# Reviewing a minibinder against the LexA repressor

The target is the LexA repressor of Pseudomonadota, which controls the bacterial SOS response to DNA damage. The sequence used here may cover only one domain.

Target sequence: MSPIGSVAAGSPILAVENVQRRYTLDAGLFSPRADFLLRVRGLSMIDAGILDGDLLAVHRSSEARNGQIVVARLDDEVTVKRFRQRDGIVELIAENPDFTPIVVDPERRALVIEGIAVGLIRSGETI

Starting minibinder, 63 residues: MKKDDFAYLVAEPNEDGTLELLFDEDAFIIFTINGKEYTFDASELFESLEELSEFIKEKLKEQ

Computed backbone of the complex, before any changes:
């Protein structure tokens, strides 16, 4: 069950006269390289500059270091949070004061690190 | 709703290490790399849009 969702090109929405353009980007522009792009939904990381609808460039990794922004799967839900581990306990910290940290004891299990954030891509939207 | 921070897969690199991105023709595009933001109008890159990497690499080297 590794991939979540499908690989999708843009959207046919805005329908009537919307024209999309294709761009290519070297995944190695990011360091470490981007292994995949995720669409972010939610507001929990806004103080880190990650907004709803952003594309997050992610380097695949099953491990993270304190202070990295990670893509984590918790109970089959995938989220983006700042990672901190202390005394064997993992904290997944939102960069938004309206959210509280998620505290995980890895011995109780349910946490999978999918990767670390290495960059961000945002397209602006008109009204 | 406690689930407003989901994420889902959009793209994986091609075998040559490139990512294909689709943007609306009139979009503003913002890249953040190492905490630095680079903003441009998609039409601004019309003639060289297929190789965003060279543009961004030059911006990364600027002080």
């Amino acid at each position: 069950m590794s991939p979540i969702g499908s690989v999708a090109a843009g959207s046919p929405i805005l329908a009537v006269e919307n024209v999309q353009r294709r761009y290519t980007l070297d995944a190695g522009l990011f360091s470490p390289r981007a292994d995949f792009l995720l669409r972010v939904r939610g507001l929990s990381m806004i103080d880190a500059g990650i907004l709803d609808g952003d594309l997050l460039a992610v380097h695949r990794s099953s491990e993270a270091r304190n202070g990295q922004i990670v893509v984590a799967r918790l109970d089959d839900e995938v989220t983006v949070k700042r990672f901190r581990q202390r005394d064997g306990i993992v904290e997944l910290i939102a960069e938004n004061p309206d959210f509280t940290p998620i505290v995980v004891d890895p011995e109780r299990r349910a946490l999978v690190i999918e990767g670390i954030a290495v960059g961000l891509i945002r397209s602006g939207e008109t009204i | 709703m406690k689930k407003d921070d989901f994420a889902y897969l959009v793209a994986e690199p091609n075998e040559d290490g490139t990512l294909e991105l689709l943007f609306d023709e009139d979009a503003f595009i913002i890249f953040t790399i190492n905490g630095k933001e680079y903003t441009f109008d998609a039409s601004e890159l019309f003639e060289s849009l297929e190789e965003l990497s060279e543009f961004i690499k030059e911006k990364l080297k600027e002080q």

The site consists mostly of LexA strands spanning residues 20–26, 35–41, 77–81 and 118–123, with adjoining loops and a short helix carrying target L29. The binder's three strands pair with LexA through backbone hydrogen bonds, while its second helix rests against target Y23 and L29.

All binding outcomes here are computed from predicted structures rather than measured. Each candidate modifies the baseline, the best design so far. Residues belong to the binder unless marked as LexA or target.

## 1. Y8M and K57L

Together, Y8M and K57L rank lower than the starting design. In that baseline, Y8 on the first strand lies against target R39 and R41, and K57 on the second helix forms a salt bridge with target D26. The candidate cannot be placed reliably on LexA; losing either the ring or the charge could be responsible.

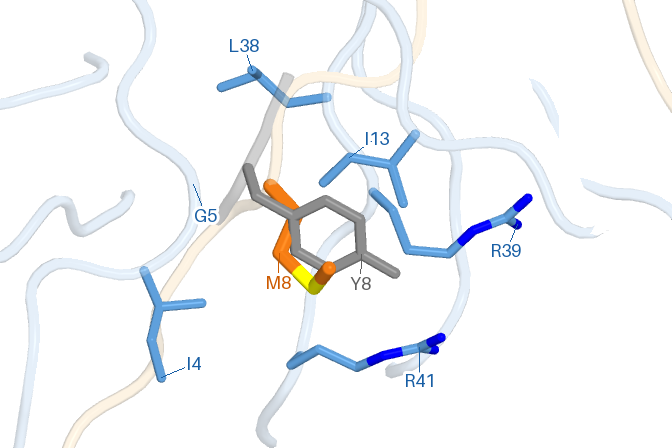
Y8M near target R39 and R41, with the old side chain gray, the new one orange and target residues blue. In every panel, a dashed line is a polar contact in that particular model; the text follows the consensus of the predictions, so the two can differ.

## 2. D5P and F23L

D5P with F23L is a predicted loss. Loop residue D5 normally touches target G42 and S44 and makes a backbone hydrogen bond to target T79, while F23 on the second strand meets target Y23, I121 and S123. No dependable complex emerges. Proline may distort the loop, but its effect cannot be separated from leucine's.

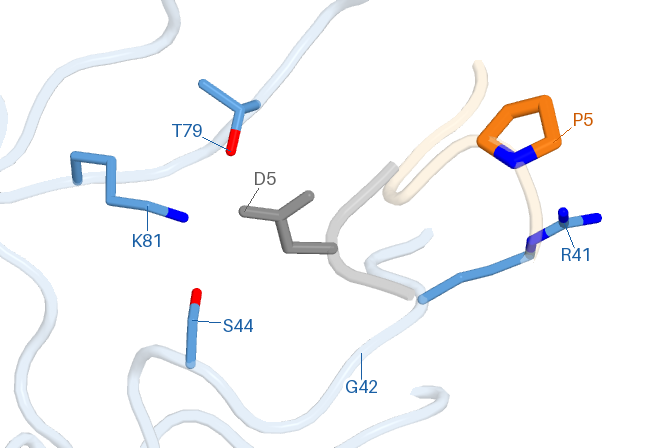
D5P, overlaid on the earlier design's pose, near target G42, S44, T79 and K81.

## 3. E12D, A42I and L49K

Combining E12D, A42I and L49K gives a poorer predicted binder. Loop residue E12 and helical A42 only graze LexA, whereas loop residue L49 rests on target Y23. Putting a charge at that hydrophobic contact is a plausible cost, though the candidate's placement is too uncertain to tell.

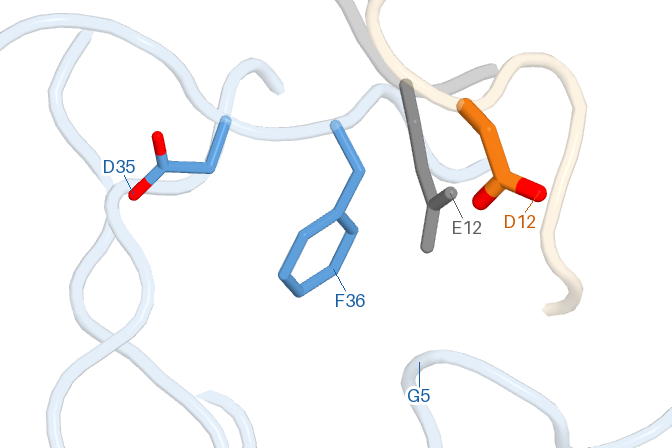
E12D beside target D35 and F36.

## 4. L21F and F28P

L21F with F28P ranks higher and becomes the baseline. On the second strand, F21 keeps leucine's backbone bond and its contacts with target L25 and I121, and adds packing against target Y23, L37 and L55. The larger ring appears to fill this hydrophobic pocket better. P28 keeps its backbone bond to target G124 and now nestles against target G124 and E125, perhaps stiffening the binder's loop. Either change could supply the gain.

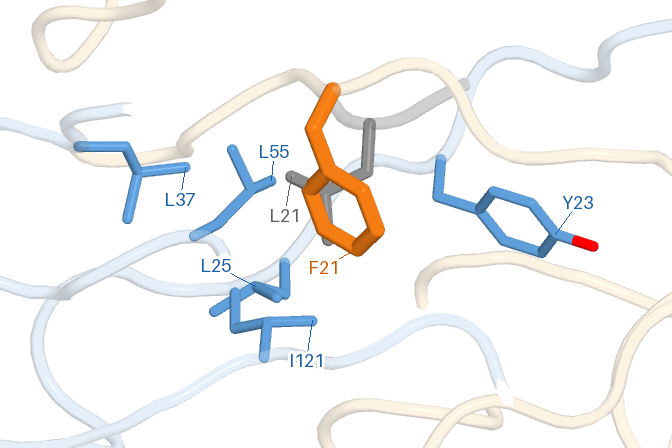
L21F among target Y23, L25, L37, L55 and I121.

## 5. A11L and L22D

A11L and L22D are together predicted to weaken binding. D22 gains a salt bridge with target R22, but L11 retains only its backbone bond to target L37, and nearby L9 loses its packing against target F36 and L38. Extra bulk at position 11 may unsettle the first strand more than the new charge pair can repay.

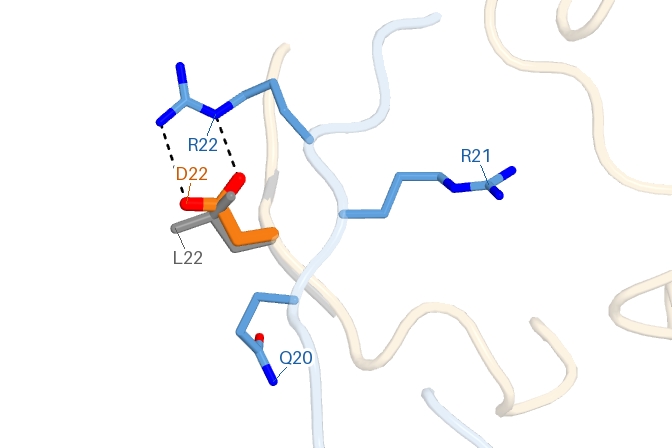
L22D beside target Q20, R21 and R22.

## 6. A7F and P28H

The candidate carrying A7F and P28H ranks lower. F7 reaches target V40, T79 and V80, but gives up alanine's contact with target L38 and backbone bond to target V78, suggesting that a ring disrupts close strand pairing. H28 adds a hydrogen bond to the backbone of target E125, while sacrificing proline's rigidity.

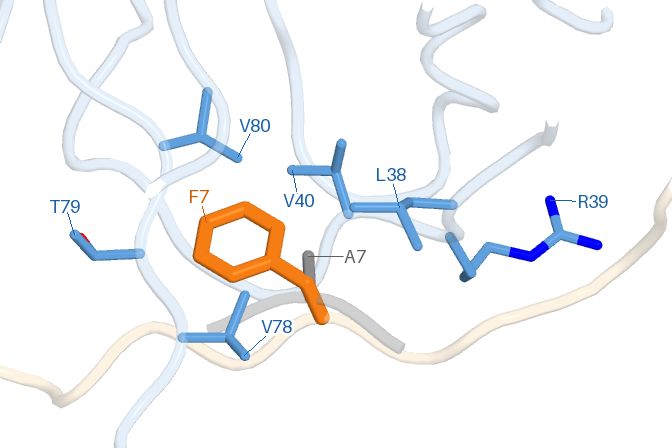
A7F among target L38, V40, V78, T79 and V80.

## 7. D4P and S53T

D4P plus S53T yields a predicted gain, and both carry forward. On the second helix, T53 trades serine's hydrogen bond to the backbone of target D26 for packing against target L29, which suits its added methyl group. Position 4 still only skims LexA, but neighbouring K3 and D5 now reach target F99, so proline may help indirectly by shaping the loop.

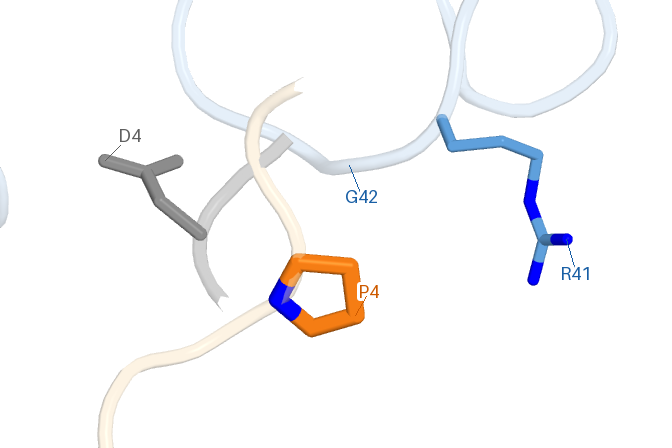
D4P near target R41 and G42, with the old binder overlaid on the new pose.

## 8. F6Y, L22V and F23L

With F6Y, L22V and F23L, the design ranks lower. Y6 preserves the contacts with target R41, although Y8 stops packing there. V22 touches target Q20 as well as R22. The smaller L23 no longer reaches target L55 or R122, so thinner packing along both strands may explain the result.

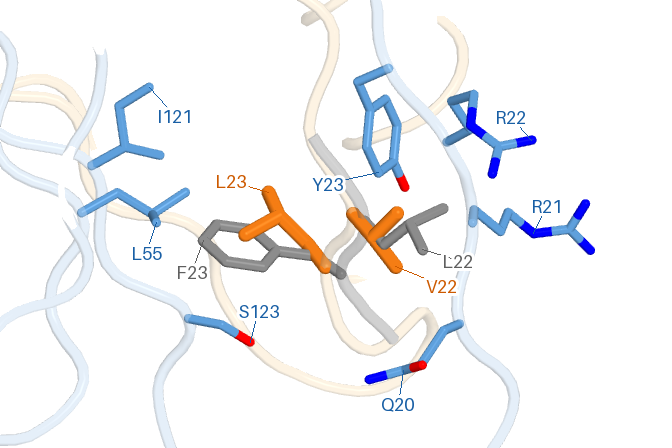
F23L and L22V near target Q20, R22, Y23, L55 and I121.

## 9. D5K and P13M

D5K with P13M produces a large predicted loss. In the baseline, D5 hydrogen-bonds to target S44 and T79 and forms a salt bridge with target K81, while loop residue P13 touches target D35. The candidate has no trustworthy binding arrangement. Lysine would probably repel target K81, and removing proline may also loosen its loop.

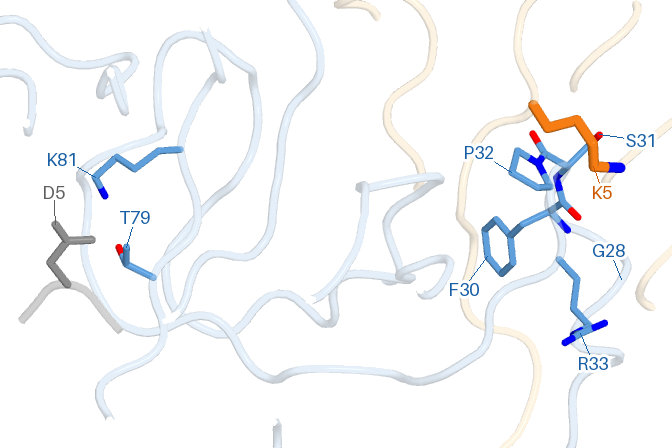
D5K, overlaid on the earlier design's pose, with target T79 and K81 among the residues drawn.

## 10. D5N and D24Q

Predicted binding weakens with D5N and D24Q. Although close to aspartate in shape, N5 loses the bonds to target S44, T79 and K81, and A7 loses its backbone bond to target V78. This suggests that the negative charge matters. Q24 may contribute too, as it exchanges a hydrogen bond to target Q20 for contact with target T126.

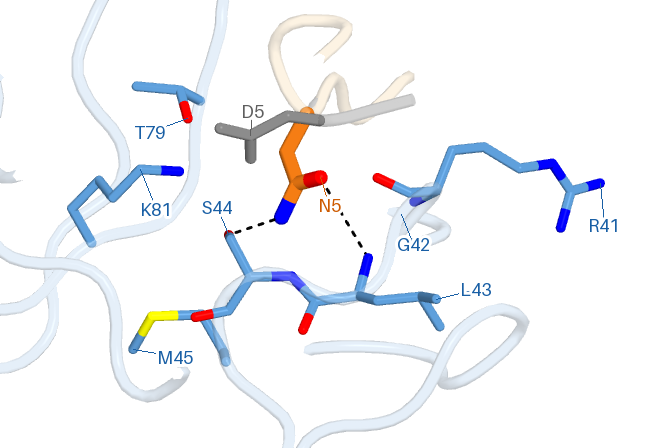
D5N near target S44, T79 and K81.

## 11. F21L and I56M

F21L and I56M make a poorer predicted binder. Returning to leucine preserves packing against target L25 and L37 but forfeits it against target Y23, L55 and I121. On the second helix, M56 still touches target L29, making the underfilled pocket the likelier cause.

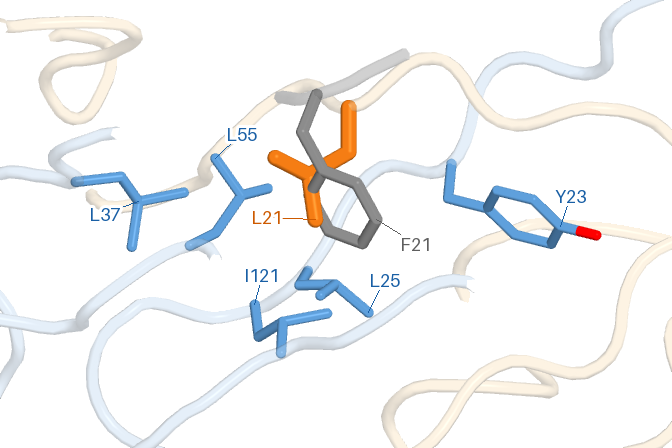
F21L among target Y23, L25, L37, L55 and I121.

## 12. G17I and L19Y

The pairing of G17I and L19Y ranks far lower. In the baseline, G17 and L19 form backbone bonds with target A27 and L25 respectively, and the leucine tucks against target A27 and L37. The new complex is too uncertain to interpret. Isoleucine may resist a loop shape that glycine allows, and tyrosine may be too large for leucine's space.

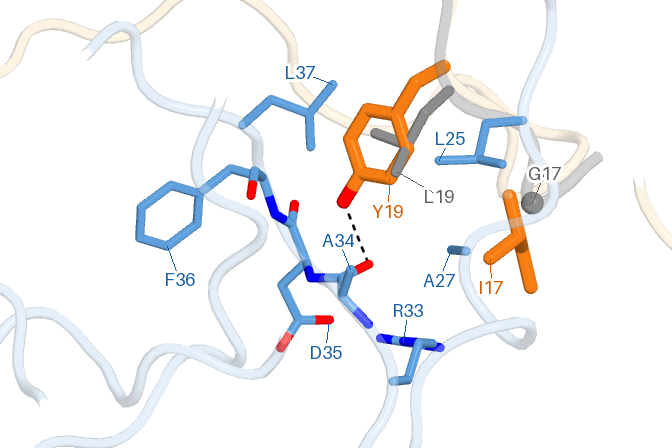
L19Y and G17I near target L25, A27 and L37.

## 13. F21Y and I56V

F21Y with I56V is predicted to weaken binding sharply. Y21 gains a hydrogen bond to target R39, but of the former ring's packing partners only target L55 remains. Satisfying the hydroxyl may draw the ring from its hydrophobic seat. V56 still meets target L29, although its smaller size could also matter.

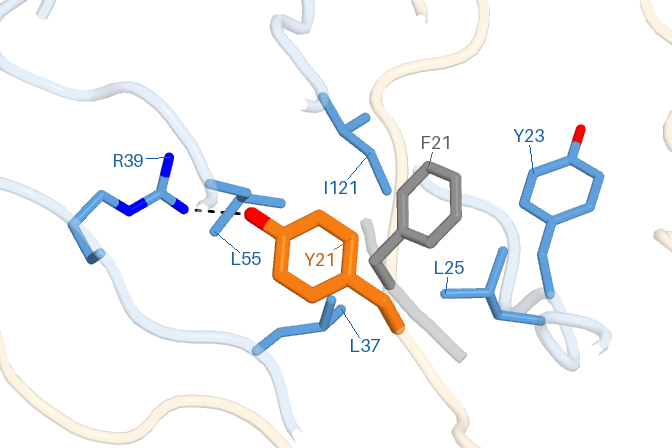
F21Y among target Y23, L25, L37, R39, L55 and I121.

## 14. L9N and D24Y

L9N and D24Y leave the ranking about level, so the baseline stays. On the first strand, N9 largely loses leucine's packing against target F36 and L38. Y24 replaces a hydrogen bond to target Q20 with packing against target N18 and Q20. The effects may cancel, or both may be small.

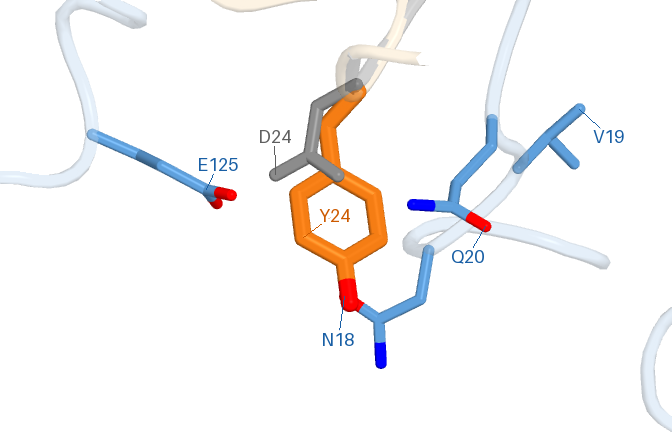
D24Y near target N18, V19 and Q20.

## 15. L22M, E25Y and F31Y

A predicted loss follows from L22M, E25Y and F31Y. M22 and Y25 both touch more of LexA, but Y25 loses the backbone bond to target V19. Nearby, E20 loses a salt bridge with target R22, and D24 its hydrogen bond to target Q20. On the third strand, Y31 no longer reaches target L29. Broader surface contact apparently cannot offset these losses.

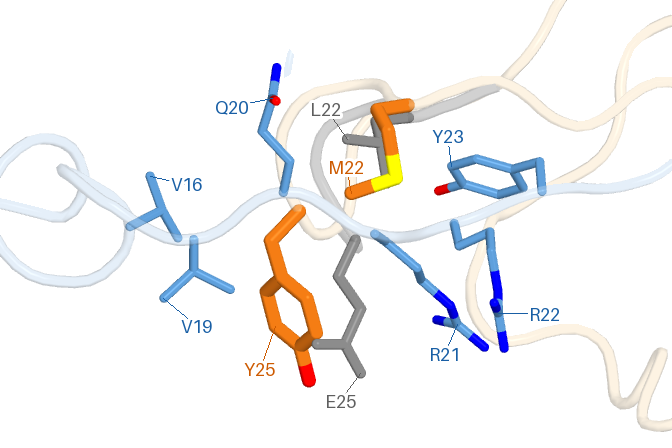
E25Y and L22M near target V16, V19, Q20, R21 and R22.

## 16. F23L, D26N and E50H

F23L, D26N and E50H are jointly predicted to strengthen binding and enter the baseline. Where E50 only brushes target T24, H50 makes a backbone bond with it, and also packs against and hydrogen-bonds to target R21. N26 hardly meets LexA, and L23 loses packing against target L55, I121 and R122. Since F23L also appears in lower-ranked candidates 2 and 8, the newly engaged loop at H50 is the likeliest explanation, though it is never tested alone.

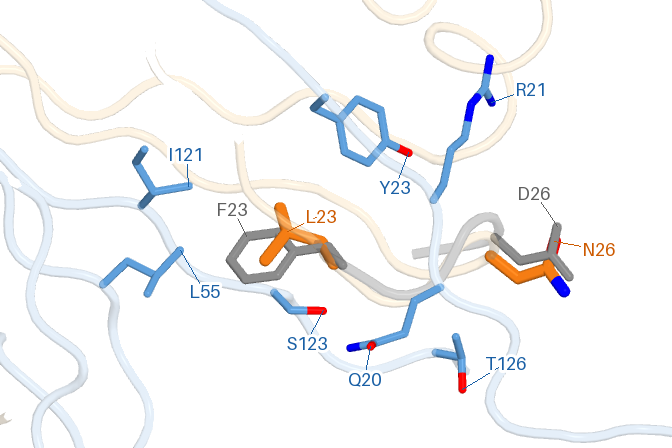
F23L and D26N near target Y23, L55, I121, S123 and T126.

## 17. L22E and P28Y

L22E combined with P28Y ranks lower. E22 keeps leucine's contacts with target Q20 and R22 without gaining a salt bridge. Y28 retains the backbone bond to target G124 but shifts its packing to target T126. Elsewhere, D5 and L45 lose backbone hydrogen bonds to target T79 and R21 respectively. The local contacts give no clear cause.

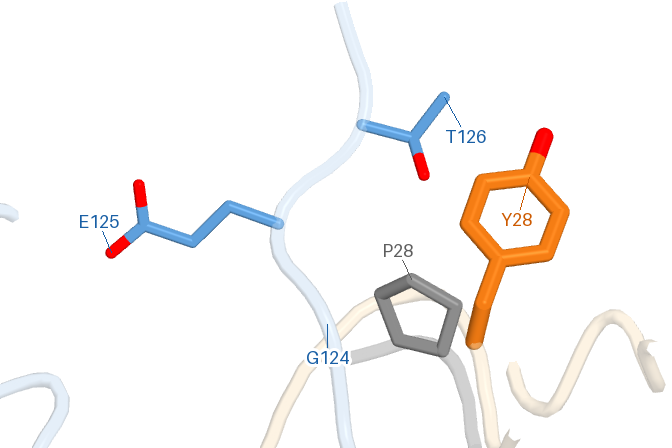
P28Y beside target G124, E125 and T126.

## What LexA wants from a binder

Candidate 16 is the best design overall, ranking far higher than the start with a confidently predicted interface. It carries D4P, L21F, F23L, D26N, F28P, E50H and S53T.

Final sequence: MKKPDFAYLVAEPNEDGTLEFLLDENAPIIFTINGKEYTFDASELFESLHELTEFIKEKLKEQ

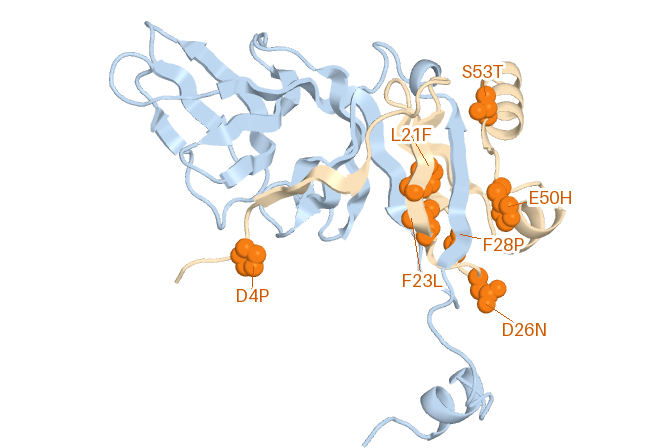
The final complex, with LexA pale blue, the binder pale orange and side chains that differ from the start as orange spheres.

The predictions favor a binder that preserves backbone pairing along all three strands. Within that framework, they favor phenylalanine at position 21, filling the pocket of target Y23, L25, L37, L55 and I121, and aspartate at position 5, facing target S44, T79 and K81. Prolines at 4 and 28, threonine at 53 against target L29, and histidine at 50 beside target R21 and T24 all accompany predicted gains. Position 23 can hold phenylalanine or leucine, depending on the other changes.

The predictions also favor keeping A7, A11 and G17 small, Y8 aromatic and L19 aliphatic. They argue against a hydroxyl or a smaller side chain at 21, removing or reversing the charge at 5, and adding bulk at the expense of backbone hydrogen bonds. Because every candidate combines changes, each preference for a single position remains an inference.